The target is the bacterial molybdenum cofactor biosynthesis protein MoaD, a small sulfur carrier with a ubiquitin-like fold. The site addressed here spans a patch of its β-sheet and the neighbouring loops, and the binder is a 90-residue minibinder.

Target sequence: MALVFIPTMFQNLSNGTAQVRVEGKTLRELLTNLEEVLPGVREHLVPGWKFRDDLVVAIDGEVAIDLTDRVGENSEVHFIPPIAGG

Starting binder sequence: NSPGEKVSAEEVKRRMRAIMRALFARKTLDQVTEKDKQDRVDAIFRVIAEVEGREPTDRERHAVRMYVELNVMFQRWLALLRAGKIGPKQ

Folding the sequences together gives this model.
């Protein structure tokens, strides 16, 4: 299972949980399964199944290109909000 | 879906990642200009044209521009994290 890091700004949806292990061989599958564990979270991360222009999705340190991007069995997936100020 | 389609899409993605890695291997982030970003966007458009045998769609052009901007944002975040200017709660 991939390890998904929930950004602090959405951890109220995860009851304070910062990390969730989720099955999925693609980013789409991963997000579908993440939604089952944390209802409502996908709408915040990829509303309407579209990447936000203000939220970086990174799989193993590489910026995701689209929802068909492959996710490995031990991948780390991060959602990184914009940096406020300097 | 044919294996050829899947292979060509994966080839485009592989080359997109390589193009972005090459930019950040050559420059510090304060040296990355709007021209650098546009050059990478144009290079990715050429990859799509070469691999897919067609011009990129308007949707693909928008997605490529967003991908380049998000890559720059991610690298800025990593640089600040490494410098200790952001990180776990202080």
């Amino acid at each position: 299972m991939a390890l998904v890091f929930i950004p602090t700004m959405f951890q109220n949806l995860s009851n304070g949980t910062a990390q969730v292990r989720v099955e999925g061989k693609t980013l789409r599958e991963l997000l579908t399964n993440l939604e089952e564990v944390l209802p409502g979270v996908r709408e915040h991360l990829v509303p309407g199944w579209k990447f936000r222009d203000d939220l970086v999705v990174a799989i193993d340190g590489e910026v995701a290109i689209d929802l068909t991007d492959r996710v490995g069995e031990n991948s780390e997936v991060h959602f990184i909000p914009p940096i406020a100020g300097g | 879906n044919s294996p050829g389609e899947k292979v060509s899409a994966e080839e485009v993605k592989r080359r997109m990642r390589a193009i972005m890695r090459a930019l950040f291997a050559r420059k510090t982030l304060d040296q990355v200009t709007e021209k650098d970003k546009q050059d990478r966007v144009d290079a990715i458009f050429r990859v799509i044209a070469e691999v897919e045998g067609r011009e990129p769609t308007d949707r693909e052009r928008h997605a490529v521009r967003m991908y380049v901007e998000l890559n720059v944002m991610f690298q800025r975040w990593l640089a600040l994290l490494r410098a200790g200017k952001i990180g776990p709660k202080q």

The target's strands present Val56, Ala58 and Ile80, while its loops mix nonpolar Val63, Ile65 and Ile83 with acidic Asp53, Glu62, Asp66 and Asp69. The starting binder meets this surface with helices 1 and 3. All structures and binding effects described here come from computation, not from measurement. Each trial edits the best binder so far, called the reference, and is compared with it.

## Trial 1: F74W

Binder Phe74, in helix 3, lies against target Val56, Ala58, Gly61, Val63 and Ile80. The prediction for F74W is that binding holds steady, and the reference is unchanged. Tryptophan covers the same residues and adds a hydrogen bond to the Gly61 backbone, while binder Arg17 gains a salt bridge to target Glu62. The patch appears to accept a larger ring, although the added contacts bring no evident benefit.

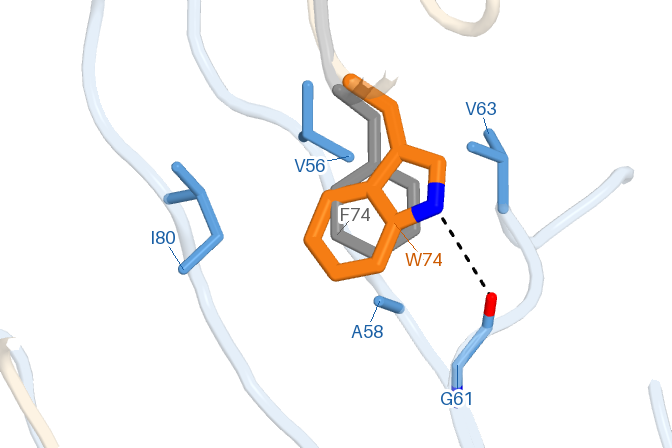
F74W beside target Val56, Ala58, Gly61, Val63 and Ile80, with the old side chain in gray, the new one in orange and target residues in blue. Here and below, any dashes link polar atoms that lie close in one sampled model; the text counts only contacts that most of the models share.

## Trial 2: R17H

Binder Arg17, in helix 1, rests on target Ile65 and forms a salt bridge with Asp69. R17H is predicted to impair binding severely and is not kept. Histidine still touches Ile65 and hydrogen-bonds to target Glu62, but the bridge is gone. A shorter, mostly neutral side chain probably cannot replace that charge pairing.

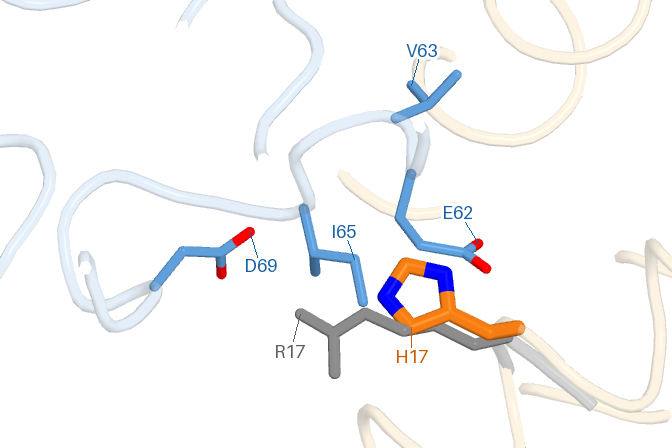
R17H with target Glu62, Val63, Ile65 and Asp69.

## Trial 3: Y67F

Y67F removes the hydroxyl from binder Tyr67, a helix 3 residue that contacts target Val63 and Ile65. The computed verdict is that the edit is strongly destabilizing for binding, so tyrosine stays. Phenylalanine touches the same residues, and the contacts therefore do not explain why the hydroxyl matters.

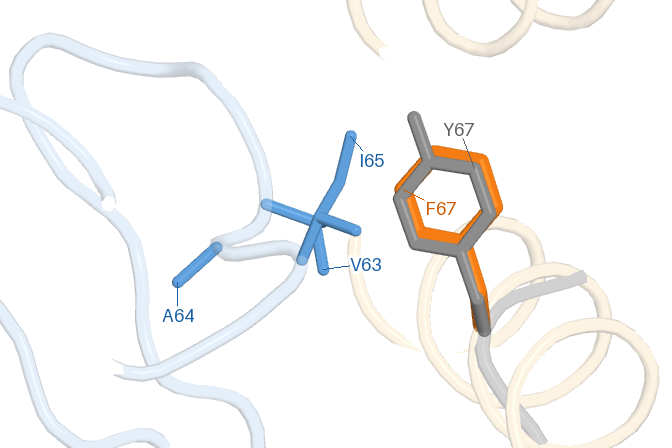
Y67F with target Val63, Ala64 and Ile65.

## Trial 4: M66D and R76V

In binder helix 3, Met66 lies against target Phe51 and Asp53, and Arg76 only grazes target Ile83. After M66D and R76V, the binder is expected to hold the target more loosely than the reference does, and neither edit is kept. Val76 remains peripheral, whereas the new aspartate sits close to target Asp53. Repulsion between the carboxylates and lost methionine packing are plausible causes, but the edits are not tested separately.

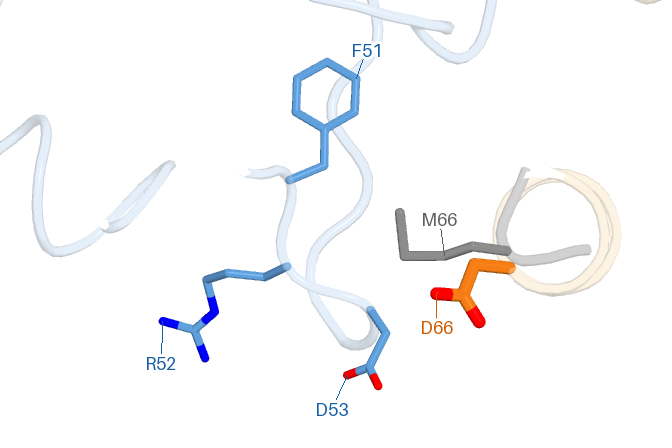
M66D with target Phe51, Arg52 and Asp53.

## Trial 5: R21E and N71K

Binder Arg21, in helix 1, forms a salt bridge with target Glu62, and binder Asn71, in helix 3, touches target Val63. In the mutant carrying R21E and N71K, predicted binding is greatly diminished, and the reference stands. The variant cannot be placed reliably on the target, so its contacts are unknown. R21E would set one acid against another, and N71K would bring a long, charged side chain next to a nonpolar one; either could contribute.

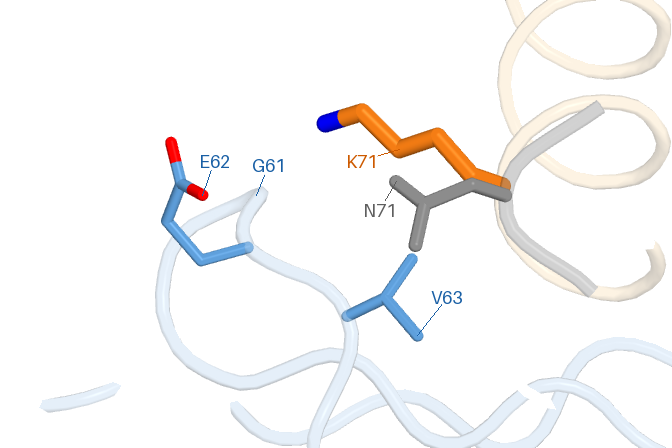
N71K with target Gly61, Glu62 and Val63.

## Trial 6: K13R and N71R

Binder Lys13, in helix 1, forms salt bridges with target Asp66 and Asp69, hydrogen-bonds to Thr68 and lies along Ile65. Binder Asn71 contacts target Val63. If the binder takes on K13R and N71R, its engagement with the target is expected to be badly impaired, so both are dropped. No dependable bound arrangement emerges. Position 13 keeps its charge, which suggests that arginine fits poorly at one or both positions.

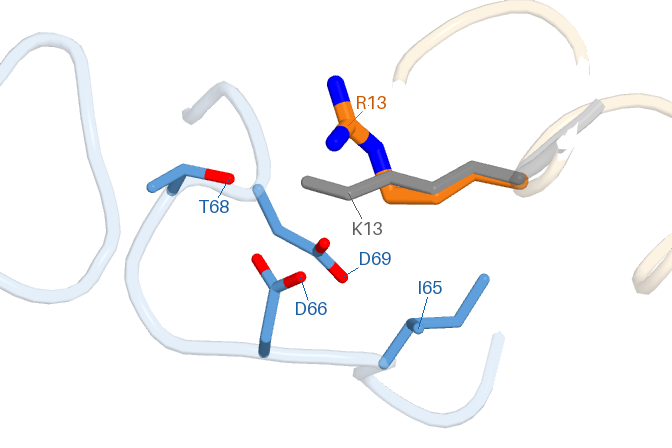
K13R, superimposed on the reference pose, with target Ile65, Asp66, Thr68 and Asp69.

## Trial 7: K13Q

This edit alters only binder Lys13, the partner of target Ile65, Asp66, Thr68 and Asp69. For K13Q, the prediction is that binding deteriorates sharply, and lysine is retained. The modelled complex is too uncertain for contacts to be assigned. Glutamine can form hydrogen bonds but not salt bridges, so the acidic loop probably needs a positive charge here.

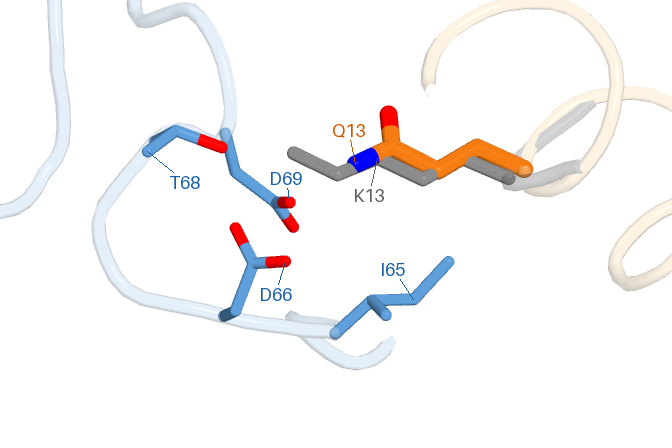
K13Q, superimposed on the reference pose, with target Ile65, Asp66, Thr68 and Asp69.

## Trial 8: K89N

Lys89 lies in the binder's C-terminal loop and makes no lasting contact with the target. K89N is predicted to improve binding, and the variant becomes the reference. Asn89 only brushes target Thr8. A short, neutral amide may settle more easily at this edge of the site, but so slight a contact does not fully explain the gain.

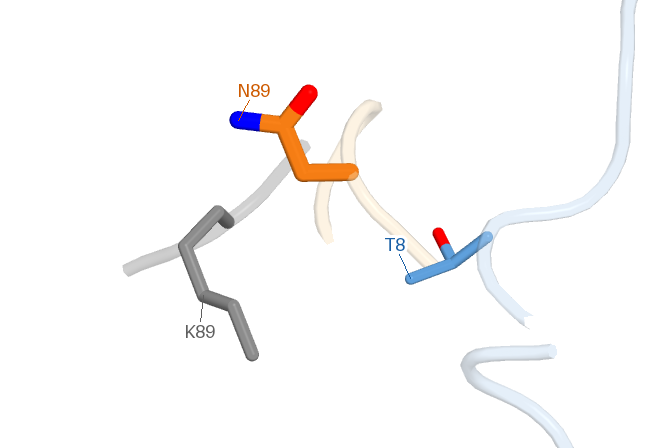
K89N near target Thr8, with the earlier binder superimposed on the variant's pose.

## Trial 9: K13I and Y67F

Binder Lys13 engages target Ile65, Asp66, Thr68 and Asp69, while binder Tyr67 covers target Val63 and Ile65. Together, K13I and Y67F are computed to be strongly destabilizing for binding, and the reference is kept. The variant has no well-defined position on the target. Isoleucine cannot reproduce the lysine's polar contacts, and Y67F alone is unfavorable in trial 3, so both may play a part.

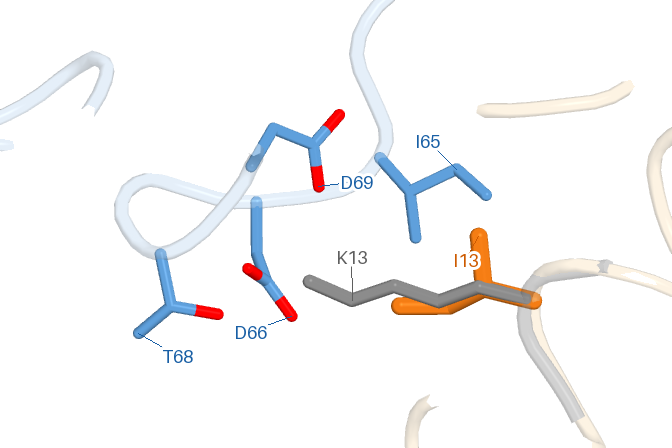
K13I, superimposed on the reference pose, with target Ile65, Asp66, Thr68 and Asp69.

## Trial 10: M16R

Binder Met16, in helix 1, sits against target Ile65. After M16R, the binder is predicted to hold the target far more loosely than the reference does, and the edit is discarded. There is no reliable model of the new contacts. Despite the acidic residues nearby, this position faces a hydrocarbon side chain, where burying a charge is likely to be costly.

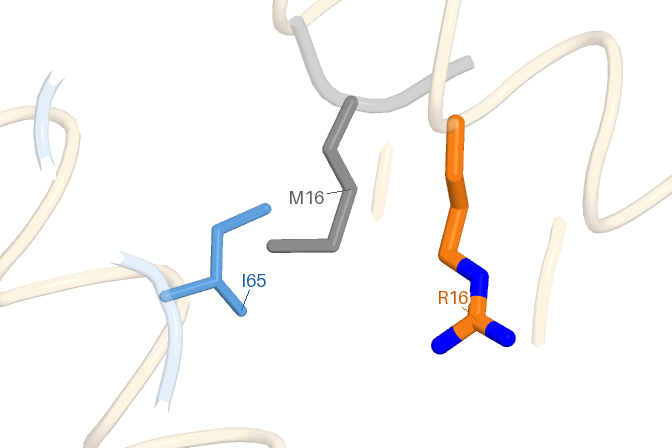
M16R, superimposed on the reference pose, with target Ile65.

## Trial 11: R21W

Binder Arg21 pairs with target Glu62. In the R21W mutant, modelled binding is greatly diminished, so arginine stays. The binder's placement becomes uncertain. Tryptophan is bulky and uncharged, and its result, like that of the variant containing R21E, is consistent with a need for the salt bridge.

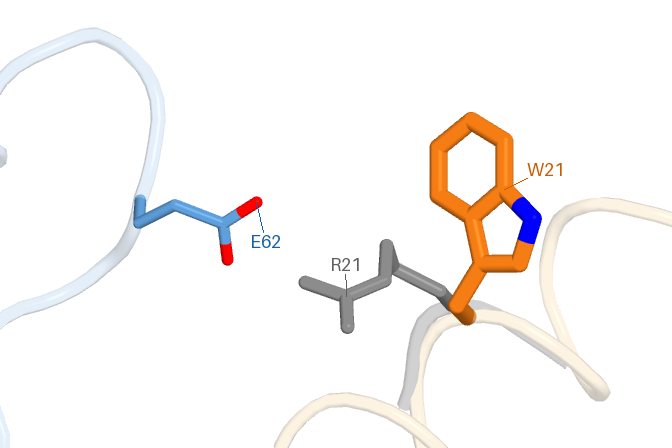
R21W, superimposed on the reference pose, with target Glu62.

## Trial 12: S8F

Ser8, in the binder's N-terminal loop, has no consistent partner on the target. If the binder takes on S8F, its engagement is expected to be enhanced, and this edit joins K89N in the reference. Phe8 lies against target Ile65, and its backbone hydrogen-bonds to target Asp66. Nearby, binder Pro3 meets target Trp49, binder Lys6 meets target Thr68, and the backbone of binder Val7 also bonds to target Asp66. The ring probably anchors the loop on Ile65 and brings its neighbours within reach of the surface.

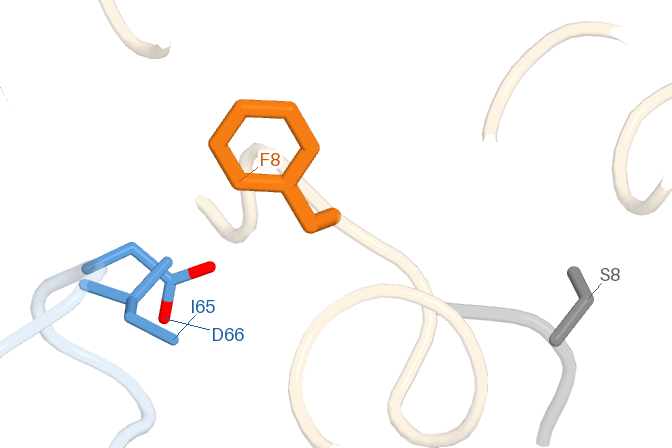
S8F near target Ile65 and Asp66, with the earlier binder superimposed on the variant's pose.

## Trial 13: K6V and L70K

Binder Lys6, in the N-terminal loop, touches target Thr68, and binder Leu70, in helix 3, touches target Val56. The prediction for K6V with L70K is that binding improves, and both edits enter the reference.

Lys70 lies along target Asp53 and Val56 and hydrogen-bonds to the backbone of target Arg52 and Leu55. Its aliphatic stem seems to stand in for leucine while its amino group reaches backbone carbonyls. Val6 only grazes target Asp66, but the contacts around it shift. Binder Glu5 gains a salt bridge to target Arg28 and a contact with Leu67, binder Val7 trades target Asp66 for Thr68, and binder Pro3 leaves target Trp49. The gain cannot be assigned to either edit alone.

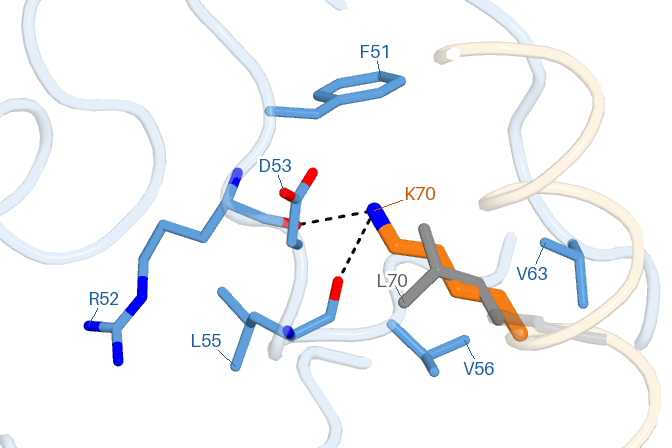
L70K with target Phe51, Arg52, Asp53, Leu55, Val56 and Val63.

## Trial 14: W77Y

Binder Trp77, in helix 3, covers target His78, Ile80 and Ile83. W77Y is predicted to make little difference to binding and is not carried forward. Tyrosine keeps both isoleucines but loses His78, while binder Pro88 and Asn89 lose contact with target Phe5 and Ile6, respectively. An aromatic ring over the isoleucines may be sufficient here.

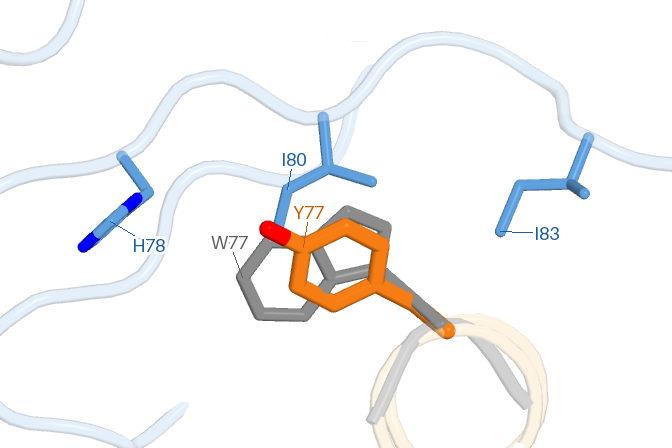
W77Y with target His78, Ile80 and Ile83.

## Trial 15: E5Y

Binder Glu5, in the N-terminal loop, forms a salt bridge with target Arg28 and touches Leu67. The computed verdict on E5Y is roughly neutral for binding, and the reference stands. Tyrosine hydrogen-bonds to Arg28 and rests on target Trp49 and Leu67. The extra packing plausibly offsets the lost charge pair.

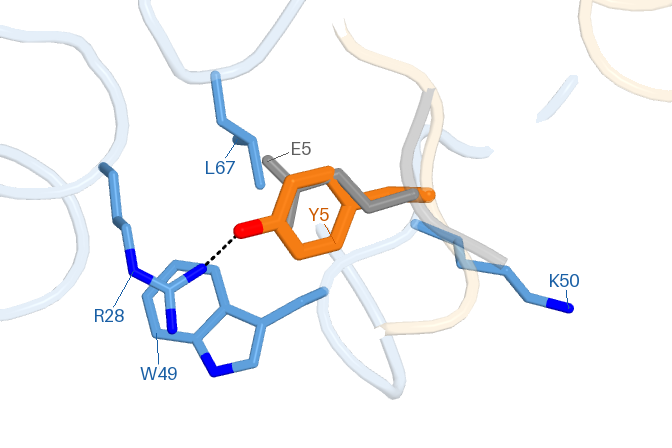
E5Y with target Arg28, Trp49, Lys50 and Leu67.

## Trial 16: G4H and H62Y

Binder Gly4, in the N-terminal loop, lightly touches target Lys50, and binder His62, in helix 3, contacts and hydrogen-bonds to target Asp53. After G4H and H62Y, the binder is expected to hold the target about as tightly as the reference does, and neither edit is kept. His4 makes fuller contact with Lys50, and Tyr62 reproduces the interactions with Asp53. Both positions appear tolerant, although opposing effects could cancel.

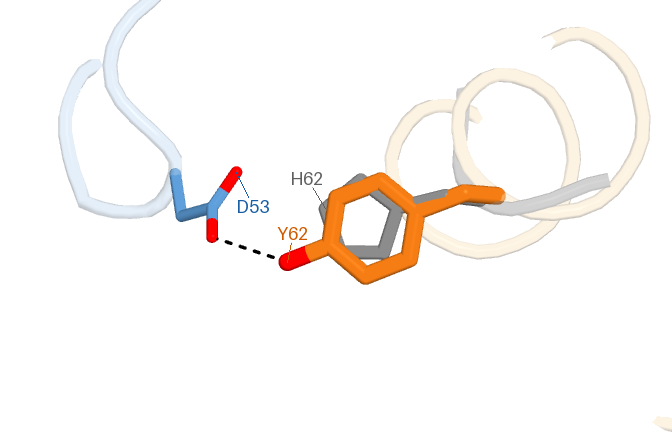
H62Y with target Asp53.

## The resulting design

The best design overall carries K6V, S8F, L70K and K89N and is predicted to bind far better than the starting binder.

Final binder sequence: NSPGEVVFAEEVKRRMRAIMRALFARKTLDQVTEKDKQDRVDAIFRVIAEVEGREPTDRERHAVRMYVEKNVMFQRWLALLRAGKIGPNQ

Its interface is modelled with confidence and includes both terminal loops. In this complex, binder Asn89 lies against target Phe5 and Ile6, hydrogen-bonds to the backbone of target Ile6 and Ala18, and pairs its own backbone with that of target Thr8.

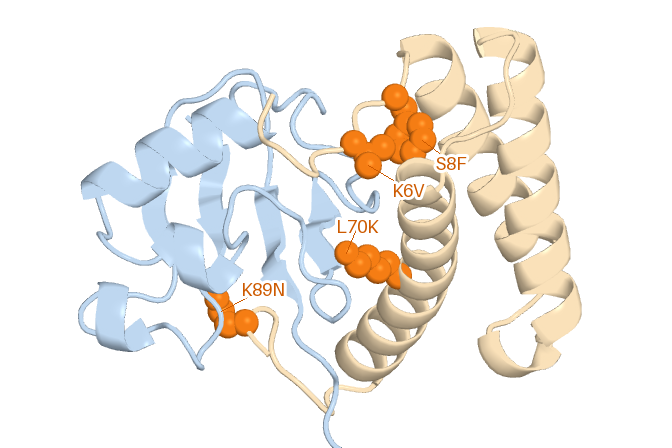
The whole final complex, with the target in pale blue, the binder in pale orange and side chains that differ from the start as orange spheres.

The predictions favor a binder that surrounds target Ile65 with nonpolar surface and meets the nearby acids with well-placed positive charges. Binder Phe8, Met16 and Tyr67 supply the packing, and Lys13, Arg17 and Arg21 supply the charges. Over the target's strands, binder positions 74 and 77 suit aromatic rings, with some freedom in size. Lysine at binder position 70, tested only alongside valine at 6, and asparagine at 89 are also favored, both reaching the target backbone. Binder positions 4, 5 and 62 appear more permissive.

The predictions argue against removing the positive charges at binder positions 13, 17 and 21, placing arginine at 16, or deleting the Tyr67 hydroxyl. On the weaker evidence of paired edits, they also disfavor an acid facing target Asp53, arginine at binder position 13, and a long basic side chain at binder position 71 beside target Val63.